# Nanobody design against a transcriptional regulator from Liquorilactobacillus hordei

Target sequence: MKKSTVRKVEDILRDYPKIDRYIEKLEQKARYAAETTTITIDENKALNAFKKQRDVIDDCLNECSKDTEKIIKELYFKRYPQFTLNGIVENHIVSVGHNKAYQLRNNFIEDVAKGMGLYDL

Starting nanobody, numbered sequentially along the chain: QVQLQESGGGLVQAGGSLKLSCTASGLTRRIKSMGWFRQIARKKREFVASIHVFVDTTNYLDSVKGRFIISRDDAKNTLYLQMNSLKPEDTAVYYCAAVLRSLYTVTESQVDYWGQGTQVTVSS

A model of the two together, with the target as the first chain:
């Protein structure tokens, strides 16, 4: 998988903590637009994109191992991560070794890329 | 197929504290947000506090902000509500709630699973 695709998925994962707020803001605007007409085509596209990102990540979290959840939470869902991936392994946050931890993270990133239609051939 | 079990309710004097607990069991893997609602007599259930399961996001009803602290123990699948500086108007049945979608503001109709409720009574 291209490094640019990996970085794009990592940015999507870092946005996950805020995505519910983005969706709520656009949904509130859509409700308010009943007084002023309708929301724009661009605003509808943004709302649908955020819902897709949320749903893909939630589905991937439903299907992954508990150790994968801990890795993704620490690396991408915290504003201030306490540990690197190596730190997660060395502090026994997960029950797997270094090589397996990298595999779990990379597999999760790949699964999100596939769900988002970003997986390169 | 999620079961929520509350505990920790009771009678307390105004200015006192209580800590509510809610243990989730069953197919808990899909839960994305948890929270507390309360029902003051003859009113609809109102939102009190929420926490996202995976991220550092909490939300509070304005009237409890600074007095109530929501937290979660992931290892025990247990949600907590530390209620400090309690007032008689906090008297209600408190309900644990679980939501299968990542939501910032949770409405009653968006809740997927409810607990049975625990009574909190704050005497003057």
């Amino acid at each position: 998988m291209k490094k640019s695709t990996v970085r794009k998925v990592e940015d999507i994962l870092r946005d996950y903590p805020k995505i519910d707020r983005y969706i709520e803001k656009l949904e509130q605007k859509a409700r308010y637009a009943a007084e002023t007409t309708t929301i724009t085509i661009d605003e509808n596209k943004a709302l649908n994109a955020f819902k897709k990102q949320r749903d893909v990540i939630d589905d991937c979290l439903n299907e992954c191992s508990k150790d994968t959840e801990k890795i993704i939470k620490e690396l991408y869902f915290k504003r201030y991560p306490q540990f690197t991936l190596n730190g997660i392994v060395e502090n026994h946050i997960v029950s797997v070794g270094h090589n397996k931890a990298y595999q779990l993270r990379n597999n999760f990133i790949e699964d999100v890329a596939k769900g988002m239609g970003l997986y390169d051939l | 197929q999620v079961q929520l079990q509350e505990s920790g309710g009771g009678l307390v004097q105004a200015g006192g504290s209580l800590k509510l607990s809610c243990t989730a069991s069953g197919l808990t893997r899909r839960i994305k947000s948890m929270g507390w609602f309360r029902q003051i007599a003859r009113k609809k259930r109102e939102f009190v506090a929420s926490i996202h399961v995976f991220v550092d996001t909490t939300n509070y009803l304005d009237s409890v902000k600074g007095r109530f602290i929501i937290s979660r123990d992931d290892a025990k699948n247990t949600l907590y509500l530390q209620m400090n500086s309690l007032k008689p108007e906090d008297t209600a049945v408190y309900y644990c709630a679980a939501v299968l979608r990542s939501l910032y503001t949770v409405t009653e109709s968006q809740v997927d699973y409810w607990g049975q409720g625990t009574q909190v009574t704050v005497s003057s």

All structures and binding effects described here are computed, not measured.

## CDR1 and the contacts around target Asp20

The first variant puts lysine in place of the binder's Arg30 and ranks about level with the starting design, which remains the running best. Arginine lies against target Asn62 and forms a salt bridge with Glu63. The shorter lysine loses the bridge and only grazes Asn62, at no clear cost here.

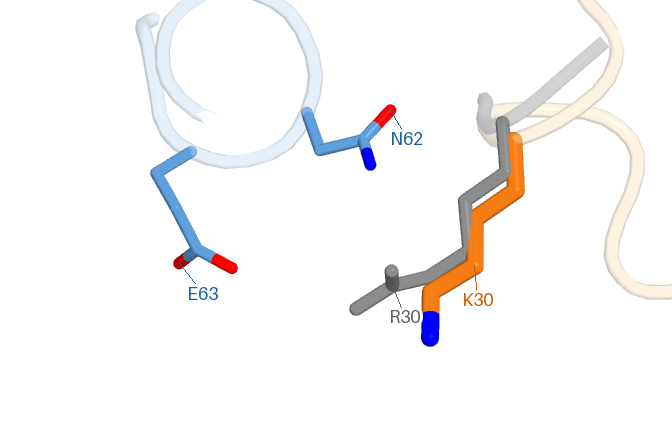
Lysine in place of Arg30 near Asn62 and Glu63, with the old side chain gray, the new one orange and target residues blue. Here and below, any dashes link polar atoms that lie close in one sampled model; some don't hold up in repeat predictions, and the text doesn't count them.

With leucine in place of Phe54 and arginine in place of Tyr104, the nanobody is predicted to bind worse. The original rings rest on separate target patches, Phe54 on Leu61, Glu69 and Phe77, and Tyr104 on Asp20 and Arg21. The variant cannot be placed reliably on the target, so its contacts offer no explanation.

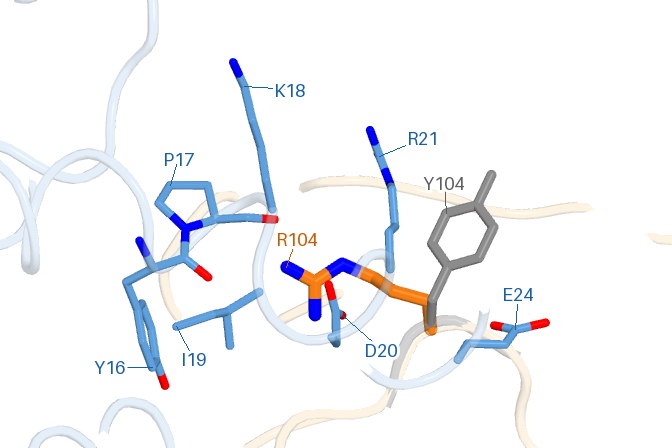
Arginine in place of Tyr104, overlaid on the earlier design's pose near target Asp20, Arg21 and Glu24.

Leucine in place of Tyr104, on its own, ranks higher and becomes the running best. The smaller CDR3 side chain stays against target Asp20 but gives up Arg21. Meanwhile, binder Arg101 leaves the like-charged target Arg54 to touch Asp55 and pair with Asp58, a more favorable charge arrangement that may explain the gain. Binder Lys32 also reaches target Leu61, although Phe54 loses Phe77.

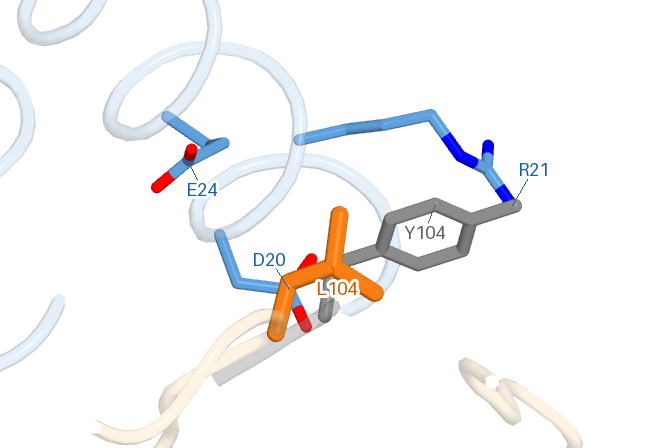
Leucine in place of Tyr104, beside target Asp20, Arg21 and Glu24.

## The surface around target Leu61 and Asn62

Phenylalanine in place of Lys32, together with tyrosine in place of Phe54, ranks lower than the running best. Phe32 covers target Asp58 and Leu61 as lysine does, but cannot make its hydrogen bond to Asn62. Tyr54 keeps the contacts with target Leu61 and Glu69, with no new bond from its hydroxyl. Binder Arg30 also trades target Glu63 for backbone bonds to Leu61 and Cys64. The loss cannot be assigned to either mutation.

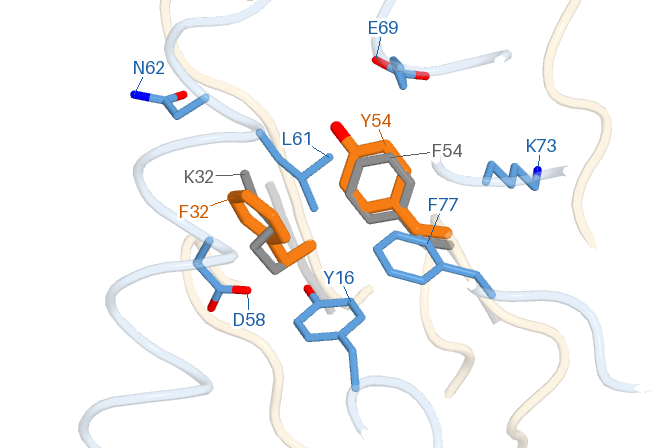
Phenylalanine in place of Lys32 and tyrosine in place of Phe54, near target Asp58, Leu61, Asn62 and Glu69.

Lysine in place of Arg30, now in the Leu104 background, is predicted to bind worse. It keeps contact with target Asn62 but again drops the salt bridge to Glu63. Since that same loss makes little difference in the starting design, the effect seems to depend on the rest of the binder.

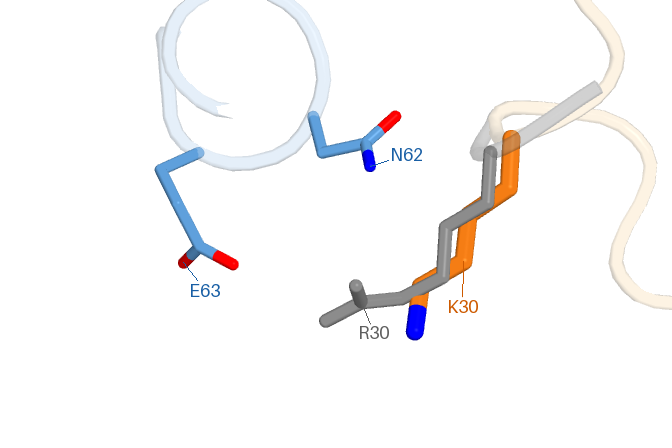
Lysine in place of Arg30, next to target Asn62 and Glu63.

A variant with tyrosine in place of Phe54 and phenylalanine in place of Ser102 ranks far lower. In the running best, this small CDR3 serine hydrogen-bonds to target Tyr16 and Asp58 and sits against Arg54. A phenyl ring has no hydroxyl for such bonds and may be too bulky. The modelled placement is unreliable, however, and position 54 changes too, so the cause is uncertain.

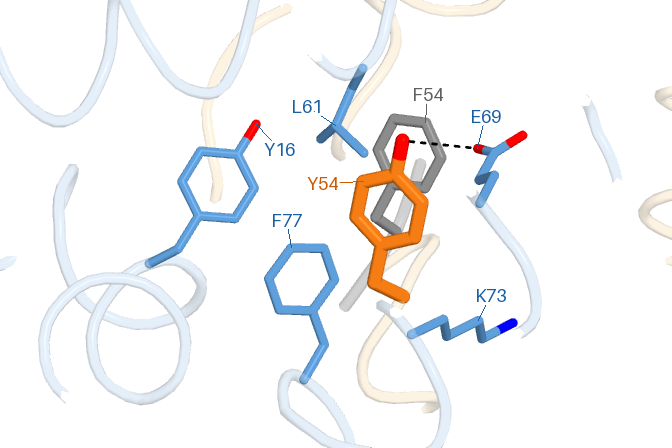
Tyrosine in place of Phe54, near target Leu61, Glu69 and Phe77.

Combining phenylalanine in place of Lys32 with glycine in place of Leu103 improves predicted binding, and both mutations enter the running best. The ring now spans target Asp58, Leu61 and Asn62. Leu103 only brushes target Asp20 and Arg54, whereas Gly103 makes a backbone hydrogen bond to Asp20, perhaps because the loop can approach more closely. Binder Arg30 shifts from target Glu63 to Glu69 and the backbone of Leu61 and Cys64, while binder Arg101 loses Asp55 and Asp58. The gain belongs to the pair.

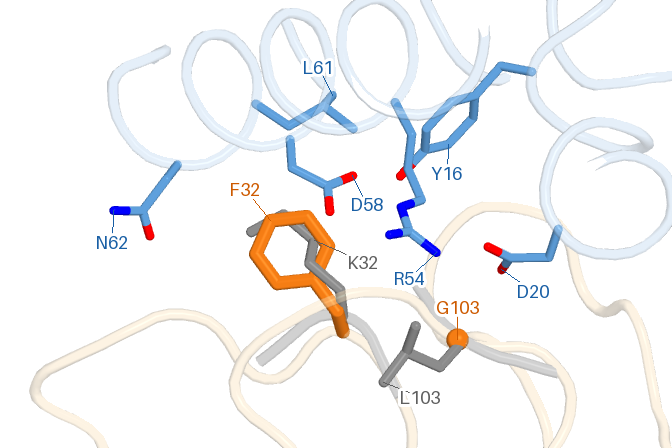
Phenylalanine in place of Lys32 and glycine in place of Leu103, with target Asp20, Asp58, Leu61 and Asn62.

Lysine in place of Arg30, this time with threonine in place of Val55, ranks higher, and both are carried forward. Lys30 keeps arginine's bonds to the backbone of target Leu61 and Cys64 and its salt bridge with Glu69, and now lies against Glu69 as well. Lysine may suit this arrangement better than the earlier one facing Glu63. In CDR2, threonine is close to valine in shape and preserves the contacts with target Tyr16, Pro17 and Phe77. Neighboring binder Asp56 gains a salt bridge with target Lys73, so either mutation could contribute.

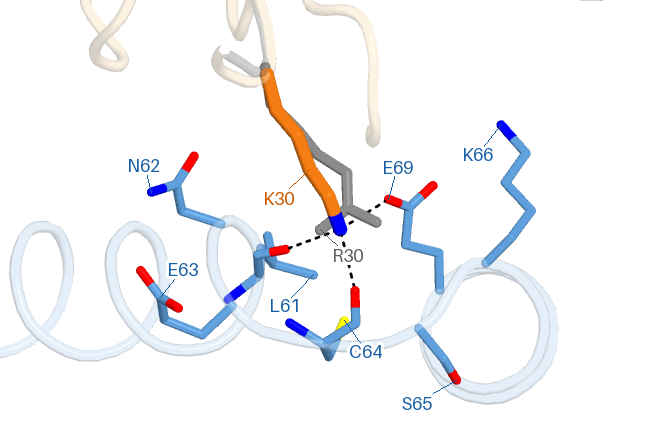
Lysine in place of Arg30, near target Leu61, Cys64 and Glu69.

## The edges of the interface

Predicted binding worsens with tyrosine in place of Thr58 and histidine in place of Arg101. Binder position 58 makes no consistent contact with either side chain. Arg101 by now pairs with target Asp59, whereas the shorter, mostly neutral histidine only skims Asp58. Binder Ser102 also loses its backbone bond to target Asp58. A weaker hold on this acidic patch is a plausible cause, though the mutations are not separated.

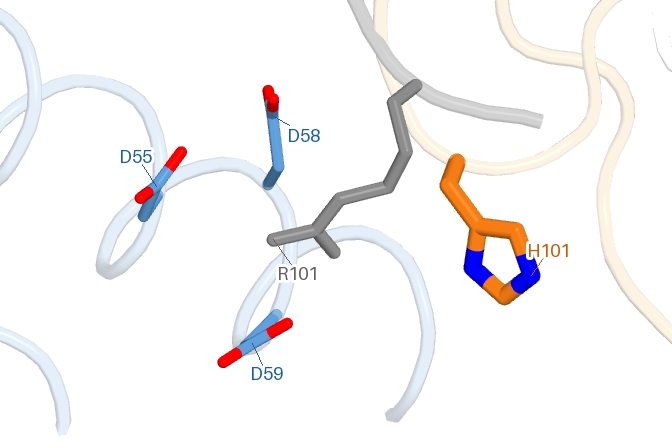
Histidine in place of Arg101, near target Asp55, Asp58 and Asp59.

Asparagine in place of Arg29 ranks far lower. In the starting design this CDR1 arginine engages target Glu69 and the backbone around Asn62, but in the running best it hardly reaches Asn62, and asparagine does no more. The visible change is next door, where binder Lys30 loses its backbone bonds to target Leu61 and Cys64 and no longer lies against Glu69. Arg29 may therefore help position the loop, or supply positive charge near an acidic surface.

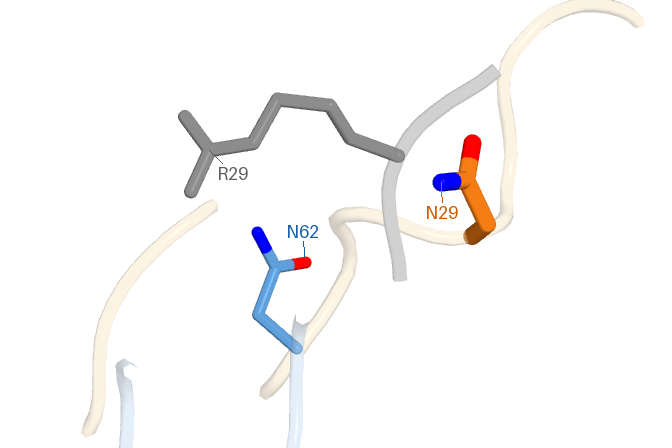
Asparagine in place of Arg29, near target Asn62.

## Contacts around target Tyr16 and Asp58

With leucine in place of Phe32 and isoleucine in place of Thr57, the design is predicted to bind much worse. Leu32 retains only target Asp58, giving up Leu61 and Asn62. Ile57 settles against target Pro17, which threonine merely brushes. The reduced coverage at position 32 suggests that a broad ring matters there, although the isoleucine may share responsibility.

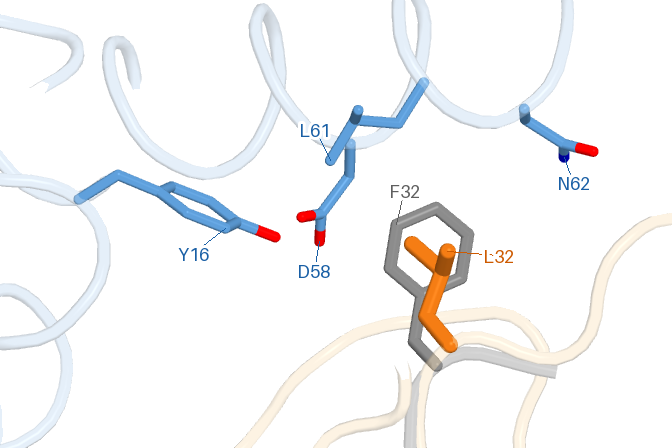
Leucine in place of Phe32, beside target Asp58, Leu61 and Asn62.

The variant carrying leucine in place of Ser102 and arginine in place of Leu104 ranks lower. Arg104 gives up target Glu24 but gains a salt bridge with Asp20 and a hydrogen bond to Tyr16. Leu102, however, holds no lasting contact, so serine's bonds to target Tyr16 and Asp58 disappear, as does the backbone bond from binder Gly103 to Asp20. The new charge pair apparently does not make up for the lost network.

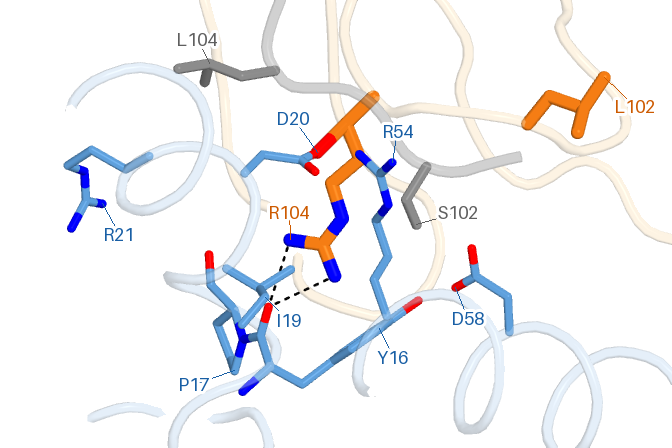
Leucine in place of Ser102 and arginine in place of Leu104, near target Tyr16, Asp20, Arg54 and Asp58.

Glutamine in place of Phe32, paired with tyrosine in place of Phe54, ranks far below the running best. Gln32 hydrogen-bonds to target Asn62 and the backbone of Asp58, but leaves Leu61. Tyr54 touches the same target residues as phenylalanine. Binder Val53 gains a backbone bond to target Lys73, while binder Ser102 loses Tyr16, Arg54 and its backbone bond to Asp58. Added polar bonds seem a poor exchange for nonpolar coverage and a well-seated serine.

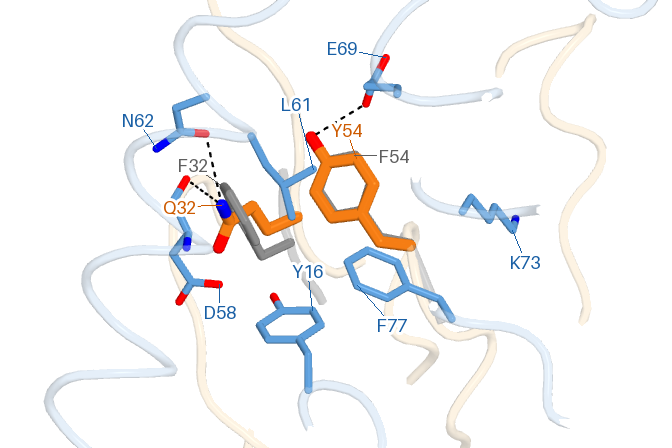
Glutamine in place of Phe32 and tyrosine in place of Phe54, with target Asp58, Leu61, Asn62 and Phe77.

Threonine in place of Gly103 leaves predicted binding about unchanged, and the running best keeps glycine. The backbone bond to target Asp20 survives, and binder Thr105 gains a hydrogen bond to target Glu24. Glycine's flexibility is evidently not essential, since a small side chain allows the same backbone contact.

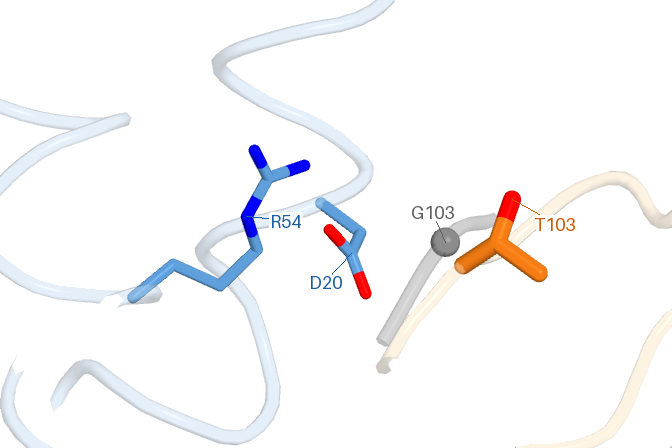
Threonine in place of Gly103, near target Asp20 and Arg54.

A much lower rank follows from tyrosine in place of Phe32 and methionine in place of Leu104. Tyr32 bonds to the backbone of target Asp58 but loses Leu61 and Asn62. Met104 scarcely meets target Asp20, where leucine rests on both Asp20 and Glu24. Binder His52 and Ser102 lose their hydrogen bonds to target Tyr16, and framework Asp74 comes close to the like-charged target Glu69. Changes this widespread suggest a shifted fit, which either mutation could cause.

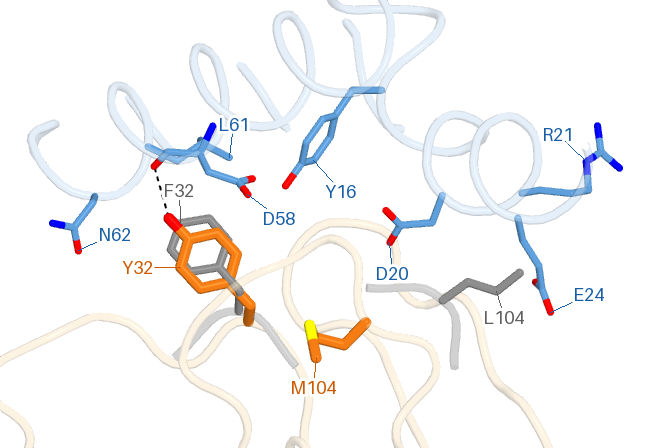
Tyrosine in place of Phe32 and methionine in place of Leu104, near target Asp20, Glu24, Asp58 and Leu61.

## CDR2 and its neighboring loops

Leucine in place of Phe54 with asparagine in place of Gly103 is predicted to bind far worse. Leu54 still touches target Leu61, Glu69 and Phe77, though it may fill the space less well. Asn103 bonds to target Arg54 but loses the backbone bond to Asp20. Across the interface, binder Lys30 lets go of the backbone of target Leu61 and Cys64. New bonds from binder Thr58 and Thr105 to target Arg21 and Glu24, respectively, do not appear to compensate.

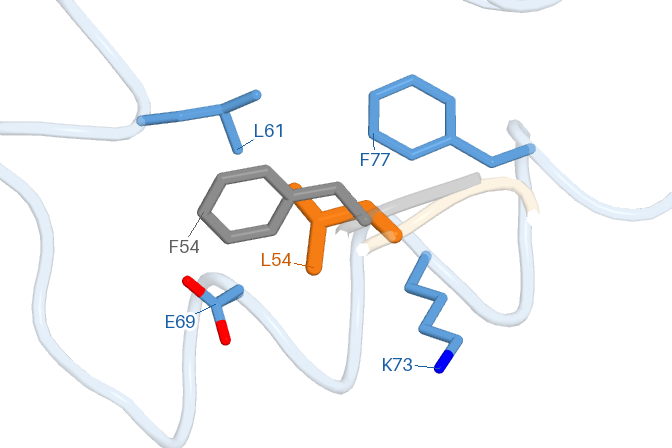
Leucine in place of Phe54, among target Leu61, Glu69, Lys73 and Phe77.

Asparagine in place of Ser33 ranks higher and joins the running best. Neither side chain makes a consistent contact with the target, so the contacts do not explain the gain. An effect on the shape of CDR1, next to binder Phe32, is one possibility.

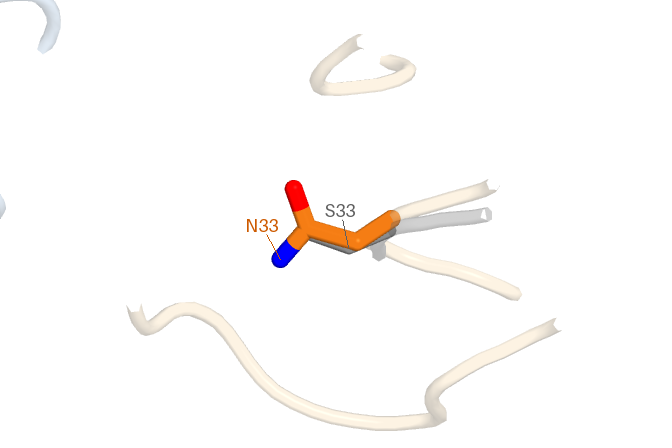
Asparagine in place of Ser33, with no target residue close enough to be shown.

Isoleucine in place of Thr55 and tyrosine in place of Leu104 together rank lower. Ile55 meets the same target residues, Tyr16, Pro17 and Phe77, and Tyr104 adds Arg21 to Asp20 and Glu24. Yet binder His52 loses its hydrogen bond to target Tyr16, binder Thr57 loses one to the backbone of Pro17, and framework Asp74 approaches target Glu69. The bulkier side chains may disturb the fit, consistent with the earlier preference for leucine over tyrosine at 104.

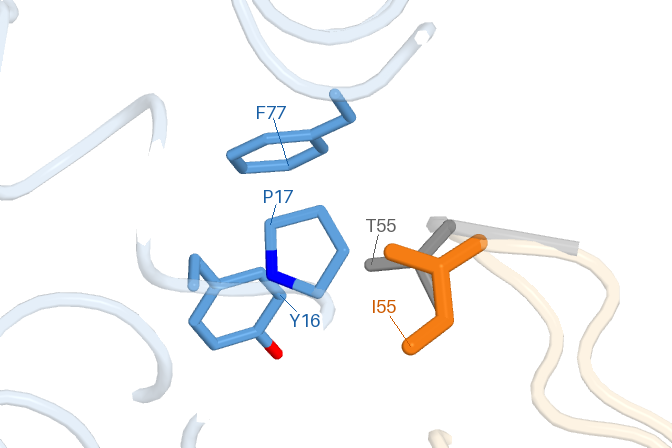
Isoleucine in place of Thr55, beside target Tyr16, Pro17 and Phe77.

## The interface as a whole

The best design overall carries the mutations to Lys30, Phe32, Asn33, Thr55, Gly103 and Leu104. It ranks far higher than the starting nanobody, and its interface is modelled with confidence.

Final sequence: QVQLQESGGGLVQAGGSLKLSCTASGLTRKIFNMGWFRQIARKKREFVASIHVFTDTTNYLDSVKGRFIISRDDAKNTLYLQMNSLKPEDTAVYYCAAVLRSGLTVTESQVDYWGQGTQVTVSS

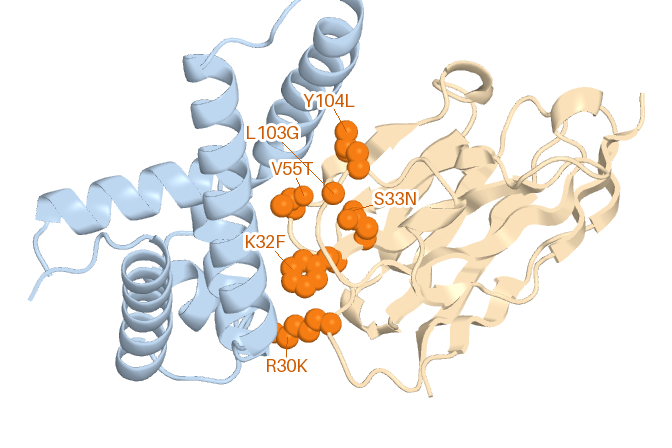
The final complex, with the target pale blue, the binder pale orange and side chains that differ from the start as orange spheres.

On this largely helical target surface, the predictions favor phenylalanine at binder positions 32 and 54, flanking target Leu61 and reaching Asn62 and Phe77, respectively. Every replacement of either ring ranks lower, even tyrosine, though each comes with a second mutation. In CDR1, they favor a positive side chain at 30 facing target Glu69 and the backbone of Leu61 and Cys64, with lysine's value depending on context. Arg29 and Asn33 are favored despite little or no direct contact.

Around target Tyr16, Pro17 and Phe77, the preferred design has a compact threonine at 55, with hydrogen bonds from binder His52 and Thr57 nearby. Binder Asp56 and Asp74 pair with target Lys73 and Lys66. In CDR3, the predictions favor serine at 102 linking target Tyr16 and Asp58, glycine or threonine at 103 so the backbone can reach Asp20, and leucine at 104. Arg101 near the target's aspartates also appears worth keeping.

The predictions argue against bulky nonpolar residues at 102, tyrosine at 104, removing the charge at 29, and trading coverage of target Leu61 for extra hydrogen bonds. A new contact at the mutated position often comes with losses elsewhere, so each mutation is best judged across the whole interface.